Mutating a nanobody against an Actinomadura Ig-like domain-containing protein

The target was an Ig-like domain-containing protein from Actinomadura, or possibly one domain of it.

Target sequence: MRSLTALFLLLCAACTSHDPPKAAQPKPGPCESGDVTLTARRGERPPPLCLTVGAVLRVVAEPSSRQPWSPLTSTDEQVLSCVSRPGSEGTITATCTARRPGRATVATVTAPFPGDPRGPAQFRWTRQIEVVAHGRA

Starting nanobody sequence: QVQLQESGGGLVQAGGSLRLSCAASGSTGIILFVTWYRQAPGKQREWVATMDFNGKTNYASSVEGRFTLSRDNAKNTVYLQMNSLKPEDTAVYYCNLEVDGSDYWGQGTQVTVSS

In silico complex, binder last:
């Protein structure tokens, strides 16, 4: 004798919202094979950029006289090698060479704003870089 | 799927020390920036300290010389060493990690400094 028991699942109405939703990561556009120039602006996290091996990325940070930009760093110098130089008004110019396939993130940050203890008185700029062999379609 | 676990808070007498930890688990992302904030009851959240990818640190003037950031890349963990604690340091402390361009927040750890 089979008993059919209709089990009604009580859905818990308790909402646990822990976090703001994470922003969706944009997909990279077509891979760049030549020279690419970007402007780094305060607080930007632009979508990933795809480069082919041998491409040159130049990053010019916007002026920031009171909070100069630090040198641009790469998380993997074997994939993407960067050299920075300071400019006038707290800007930097960085030249990055795509050396071999892989991923690297480039990042810089302004100096702290003096006398403002209420928040990080600094601004960041970061960008993920994918390097591929030959011009990936 | 980076998940943060903060620890090391508690009750301590003025002049004492605590070490806060912020451990990241999940994917193999690289920590680019570490920032600690704190929020005392009835006050706005305030910045405490930041470390960048190269290990360069910056501190709020109220904590400079007393607090030290460090990191252990093998454990994917960052630390805030807090020495010479004052009652004014009483707050919930939050870590923020930027991993591969995305921000992650801990839930906070309470630090209470008795006079």
């Amino acid at each position: 004798m089979r008993s059919l028991t209709a089990l009604f699942l009580l859905l818990c109405a308790a909402c646990t919202s822990h976090d703001p939703p994470k922003a969706a990561q944009p997909k990279p556009g077509p891979c760049e094979s030549g020279d690419v120039t970007l402007t780094a602006r305060r607080g930007e996290r632009p979508p990933p950029l795809c480069l082919t091996v041998g491409a040159v990325l130049r990053v010019v940070a916007e002026p920031s006289s009171r909070q100069p930009w630090s040198p641009l760093t790469s998380t993997d110098e074997q994939v993407l090698s960067c050299v920075s130089r300071p400019g006038s008004e707290g800007t930097i110019t960085a030249t990055c060479t795509a050396r071999r396939p892989g991923r690297a993130t480039v990042a810089t940050v302004t100096a702290p704003f003096p006398g403002d203890p209420r928040g990080p008185a600094q601004f960041r700029w970061t960008r993920q870089i994918e390097v591929v062999a030959h011009g990936r379609a | 799927q980076v998940q943060l676990q903060e620890s090391g808070g508690g009750l301590v007498q003025a002049g004492g020390s605590l070490r806060l930890s912020c451990a990241a688990s999940g994917s193999t992302g690289i920590i680019l920036f570490v920032t600690w904030y704190r929020q005392a009851p009835g006050k706005q959240r305030e910045w405490v300290a930041t470390m960048d990818f190269n290990g360069k640190t910056n501190y709020a003037s109220s904590v400079e010389g007393r607090f030290t950031l460090s990191r252990d890349n093998a454990k994917n963990t960052v630390y805030l060493q807090m020495n010479s604690l004052k009652p004014e340091d009483t707050a919930v402390y939050y870590c923020n990690l930027e991993v591969d361009g995305s921000d992650y927040w801990g839930q906070g750890t309470q630090v209470t400094v008795s006079s």

All structures and binding effects described here were predicted by computation, and none was measured.

The first variant carried Phe33→Asp in the binder's CDR1 loop, and its predicted binding appeared greatly diminished. Phe33 had rested against the target's Ala107, Val109 and Arg124, whereas the variant could not be placed reliably. Aspartate might seem a good partner for arginine, but losing a broad nonpolar ring probably outweighed any attraction. The starting design remained the incumbent, the best design so far.

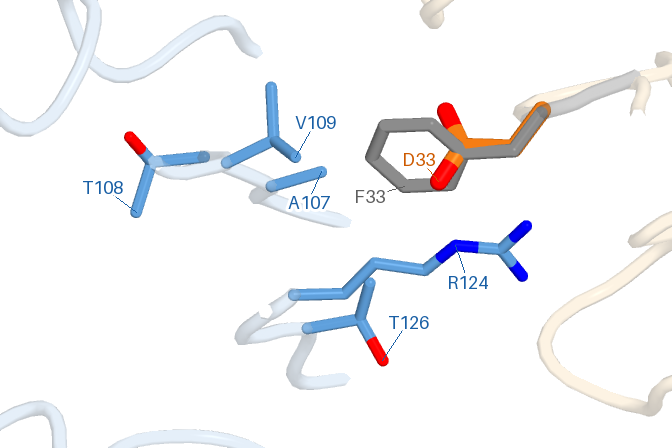
Phe33→Asp overlaid on the earlier pose, with the old side chain gray, the new one orange and target residues, including Ala107, Val109 and Arg124, blue. The close-ups each come from a single predicted structure, whose polar contacts are dashed; the text counts only contacts that most of the models share.

With Thr35→Phe in CDR1 and Asn58→Gly in CDR2, the nanobody was expected to bind far worse. Thr35 had hydrogen-bonded to target Arg124, and Asn58 had leaned on target Pro112. No dependable complex emerged. A phenylalanine side chain lacks threonine's hydroxyl, and glycine has no side chain to pack, so either mutation could have been responsible.

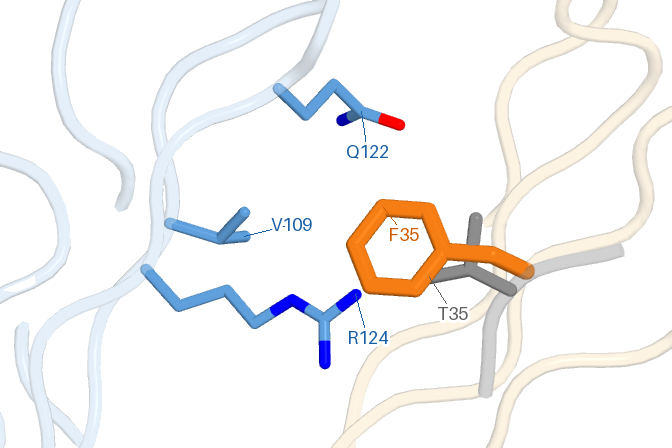
Thr35→Phe beside target Val109, Gln122 and Arg124.

What Asn58→Asp did to predicted binding was strengthen it. The aspartate kept the contact with target Pro112 and added a hydrogen bond to target Gln122, while the binder's framework Trp47 lost its packing against target Gly119 and Pro120. A carboxylate readily accepts hydrogen bonds from a glutamine amide, which may explain the gain. This variant became the incumbent.

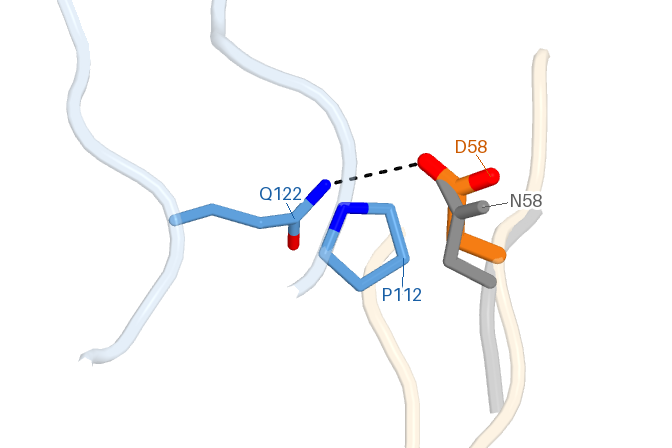
Asn58→Asp beside target Pro112 and Gln122.

For Thr28→Ser in CDR1 with Asp100→Pro in CDR3, the computed binding outlook was positive. Position 28 had no lasting target contact before or after. Asp100 had none in the incumbent either, but proline settled against target Gln128. Elsewhere, binder Gly101 lost a backbone hydrogen bond to target Arg45, and binder Asp103 lost its salt bridge to target Arg124. Proline may have helped by packing and by stiffening the loop, though neither mutation was tested alone. Both were carried forward in the new incumbent.

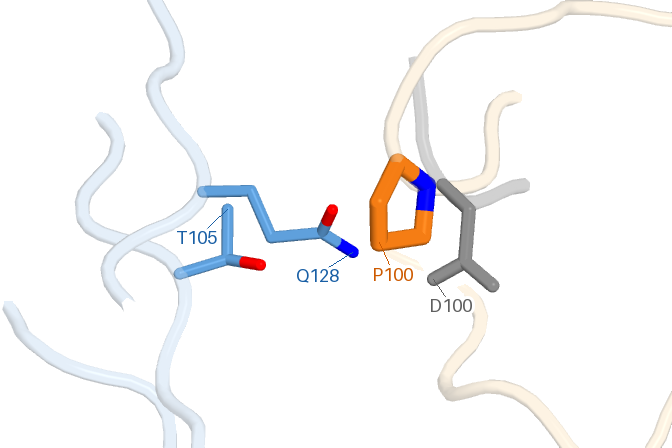
Asp100→Pro beside target Thr105 and Gln128.

Predicted affinity for the Phe53→Glu variant went down sharply. This CDR2 ring had covered target Thr73, Ser74, Thr75 and Ala107, and with glutamate no convincing binding arrangement was found. These small, uncharged residues probably offered a surface for a ring to lie on, but little compensation for burying a charge.

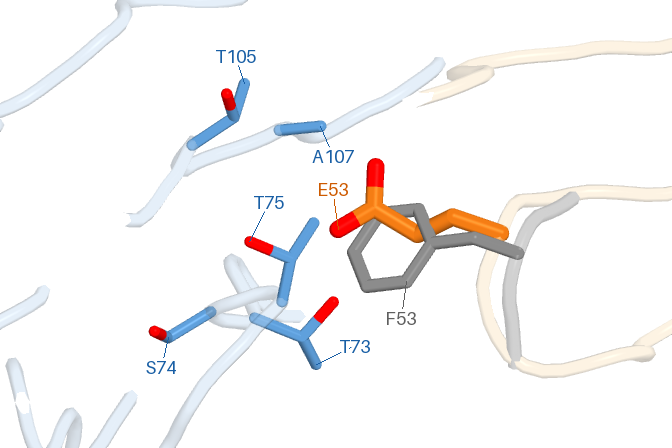
Phe53→Glu overlaid on the earlier pose, near target Thr73, Ser74, Thr75 and Ala107.

In the presence of Leu32→Val in CDR1 and Gly101→Phe in CDR3, modelled binding appeared much weaker. Leu32 had packed against target Thr105 and Thr126, while Gly101 had only grazed target Arg45. The variant had no reliable placement. Valine may have been too short, or phenylalanine too bulky for the loop, but the pair did not separate these possibilities.

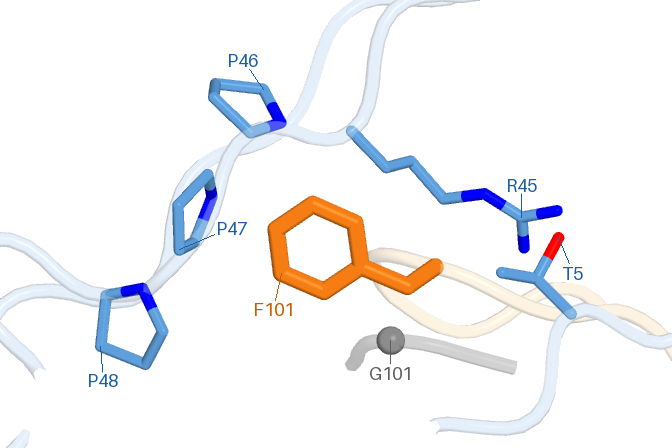
Gly101→Phe overlaid on the earlier pose, near target Arg45, Pro46, Pro47 and Pro48.

With Phe33→Leu, the binder was predicted to bind far worse. The ring's contacts with target Ala107, Val109 and Arg124 gave way to an uncertain complex. Since leucine is also hydrophobic, this suggested that shape mattered too: a flat aromatic face can lie along an arginine in a way that a branched chain cannot.

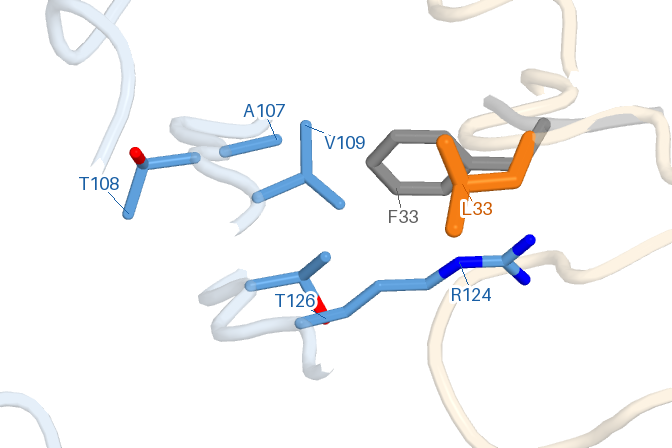
Phe33→Leu overlaid on the earlier pose, near target Ala107, Val109 and Arg124.

The computed effect of Glu98→Tyr in CDR3 was to weaken binding greatly. Glu98 had packed against target Arg45 and formed salt bridges with both it and target Arg124. The tyrosine variant could not be positioned with confidence, plausibly because a large neutral ring could not replace a negative charge shared by two arginines.

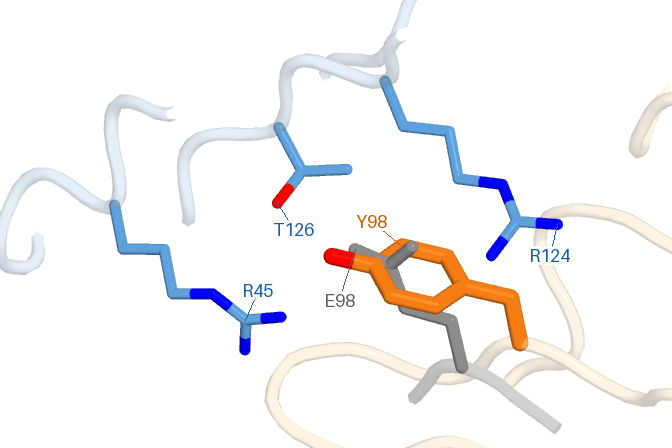
Glu98→Tyr beside target Arg45, Arg124 and Thr126.

For Phe53→Asn, the predicted binding outlook was strongly negative. No trustworthy arrangement replaced the ring's packing across target Thr73, Ser74, Thr75 and Ala107. Asparagine is neutral, so the earlier loss with glutamate probably reflected the missing ring and not charge alone.

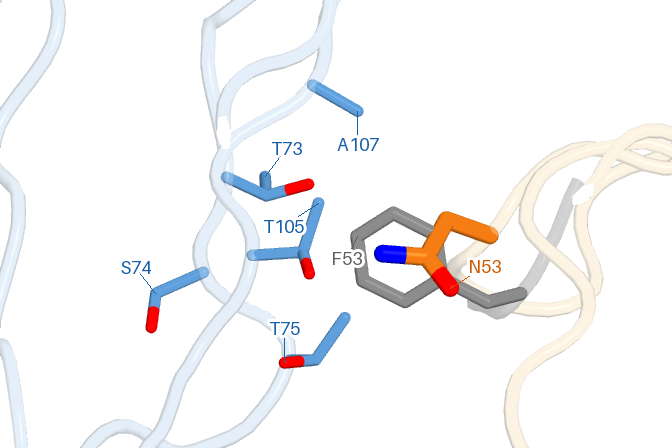
Phe53→Asn overlaid on the earlier pose, near target Thr73, Ser74, Thr75 and Ala107.

Predicted affinity for the variant combining Phe53→Gln and Gly101→Thr fell steeply. The incumbent had a broad contact around target Thr75 from Phe53 and a faint one with target Arg45 from Gly101, but the variant yielded no credible complex. Another polar replacement for the ring fitted the earlier pattern, although threonine may also have disturbed CDR3.

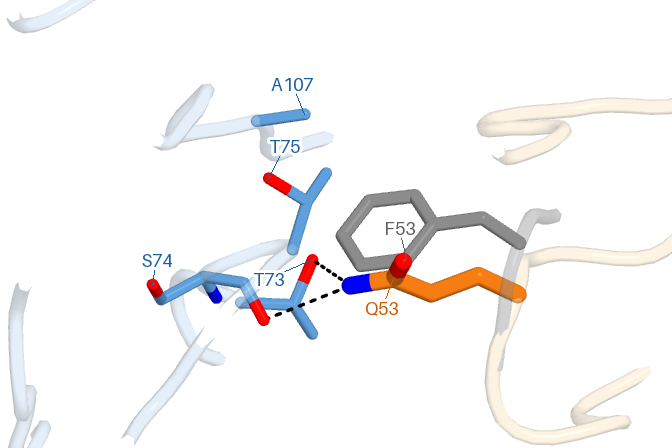
Phe53→Gln beside target Thr73, Ser74, Thr75 and Ala107.

In the presence of Asp58→Ser, predicted binding appeared diminished. Like aspartate, serine touched target Pro112 and hydrogen-bonded to target Gln122, so the contacts did not explain the difference. A charged acceptor may simply have made the stronger hydrogen bond.

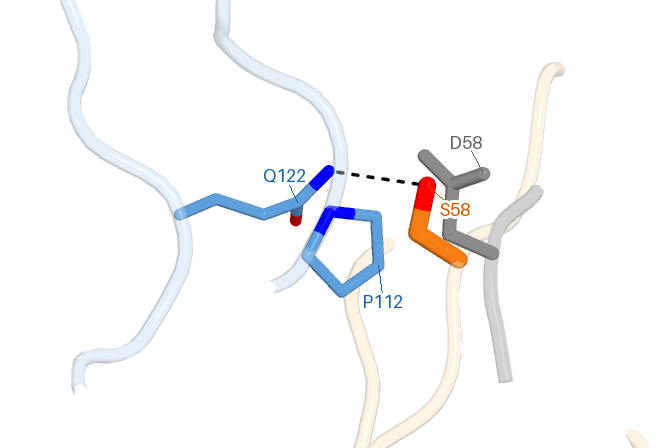
Asp58→Ser beside target Pro112 and Gln122.

With Asp103→Glu in CDR3, the nanobody was expected to bind about equally well. Aspartate had formed a salt bridge with target Arg45, while the longer glutamate only brushed target Arg45 and Arg124. Keeping a negative charge nearby may have been enough, even without a close pairing. The incumbent retained Asp103.

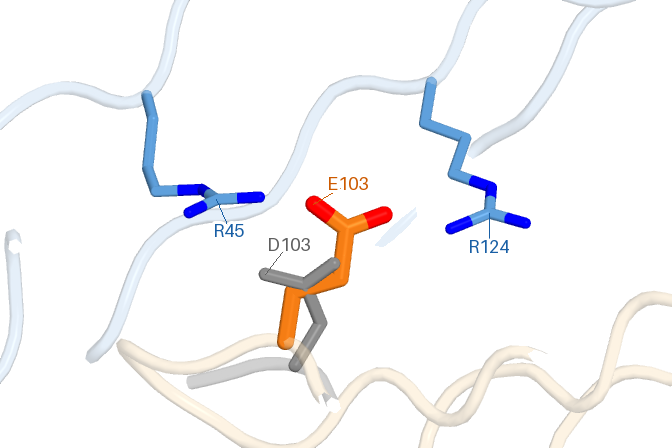
Asp103→Glu near target Arg45 and Arg124, with the old binder overlaid on the new pose.

What Phe53→His and Pro100→Ala together did to modelled binding was weaken it severely. Histidine hydrogen-bonded to target Thr73 and still lay against Thr75, but lacked the packing against target Ser74 and Ala107. Alanine scarcely reached target Gln128, where proline had packed. Binder Asp103 regained its salt bridge to target Arg124, which apparently could not offset the reduced packing. Each mutation's share of the loss remained unknown.

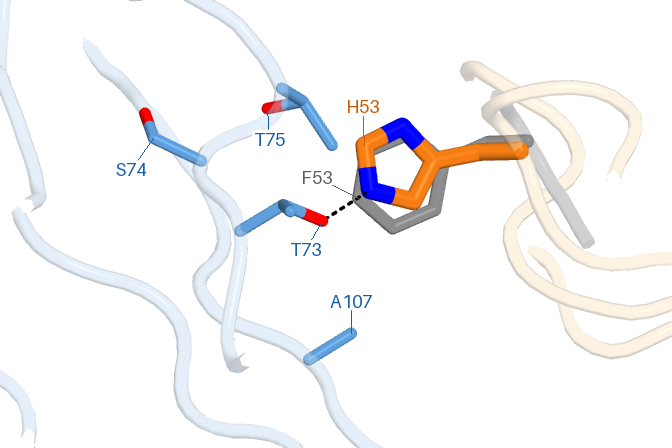
Phe53→His beside target Thr73, Ser74, Thr75 and Ala107.

For Phe33→Asp paired with Ser102→Thr in CDR3, the computed outlook was strongly negative. Phe33 had lain against target Ala107, Val109 and Arg124, whereas Ser102 had hardly met target Arg45. The variant's position on the target was unresolved. Phe33→Asp alone had already caused a large predicted loss, and the threonine did not rescue it.

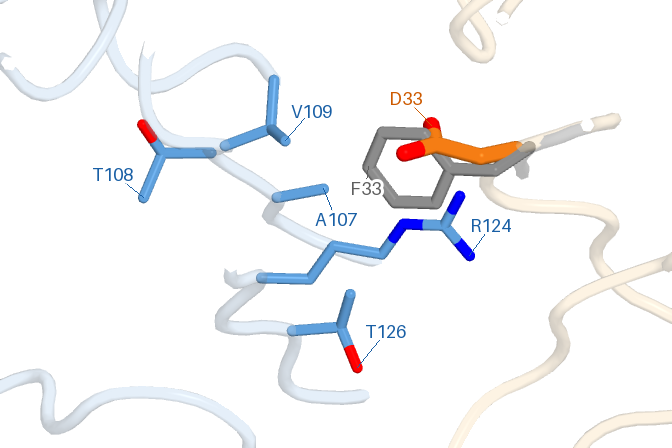
Phe33→Asp overlaid on the earlier pose, near target Ala107, Val109 and Arg124.

Predicted affinity for the variant with Phe33→Ile and Glu98→Tyr dropped far below the incumbent's. Both original residues had engaged target Arg124, one by packing and the other by a salt bridge, and no reliable complex was found without them. Since Glu98→Tyr had been very damaging alone, this said little about isoleucine itself.

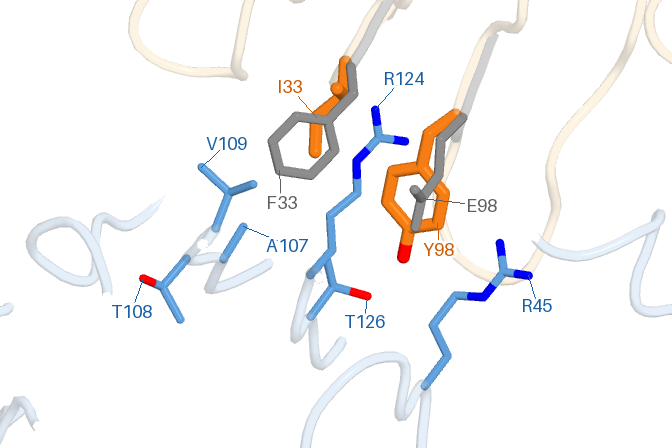
Phe33→Ile and Glu98→Tyr overlaid on the earlier pose, near target Arg45, Ala107, Val109 and Arg124.

In the presence of Pro100→Ile and Ser102→Asn, computed binding appeared greatly diminished. Pro100 had rested on target Gln128 and Ser102 had skimmed target Arg45, but the variant could not be placed with any certainty. Losing proline's backbone restraint may have reshaped CDR3, though the asparagine could also have contributed.

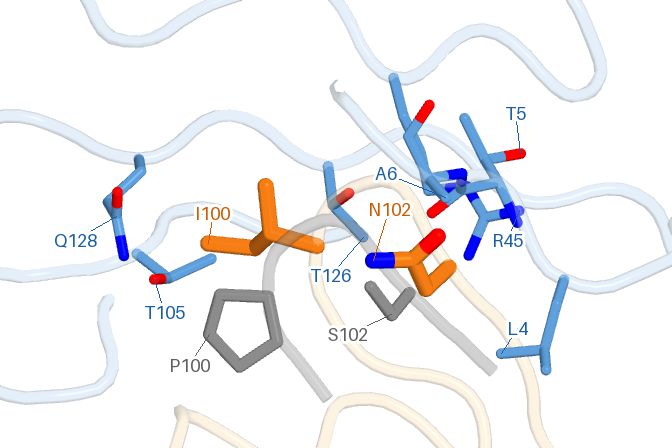
Pro100→Ile and Ser102→Asn overlaid on the earlier pose, near target Arg45, Thr105, Thr126 and Gln128.

The best design overall carried Thr28→Ser, Asn58→Asp and Asp100→Pro. It was predicted to bind far better than the starting nanobody, with moderate confidence in its modelled interface.

Final sequence: QVQLQESGGGLVQAGGSLRLSCAASGSSGIILFVTWYRQAPGKQREWVATMDFNGKTDYASSVEGRFTLSRDNAKNTVYLQMNSLKPEDTAVYYCNLEVPGSDYWGQGTQVTVSS

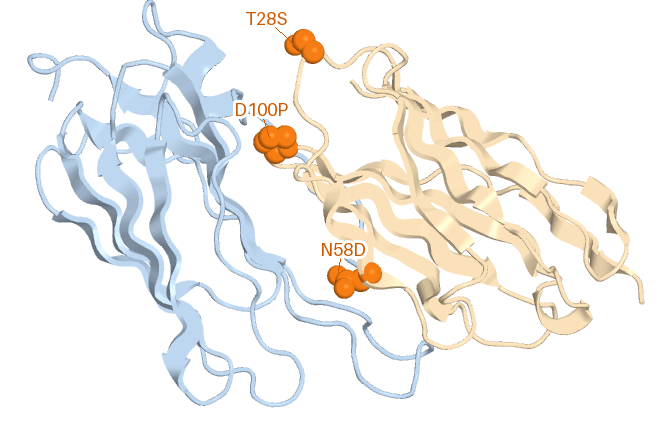
The whole final complex, with the target pale blue, the binder pale orange and the side chains that differ from the start as orange spheres.

Against this target, the predictions favored phenylalanine at binder position 33, over target Ala107, Val109 and Arg124, and at position 53, over target Thr73 to Thr75 and Ala107. They also favored acidic binder residues: Glu98 between target Arg45 and Arg124, Asp58 beside target Pro112 and Gln122, and either aspartate or glutamate at position 103. Binder Pro100 against target Gln128, Leu32 against target Thr105 and Thr126, and Thr35 bonded to target Arg124 looked worth keeping, although each was changed only alongside another mutation.

The predictions argued against trading either binder ring for a polar or charged side chain, or even Phe33 for leucine, and against tyrosine at 98 or serine at 58. Overall, they favored flat nonpolar rings over the target's small uncharged residues, with carboxylates facing its two arginines and Gln122.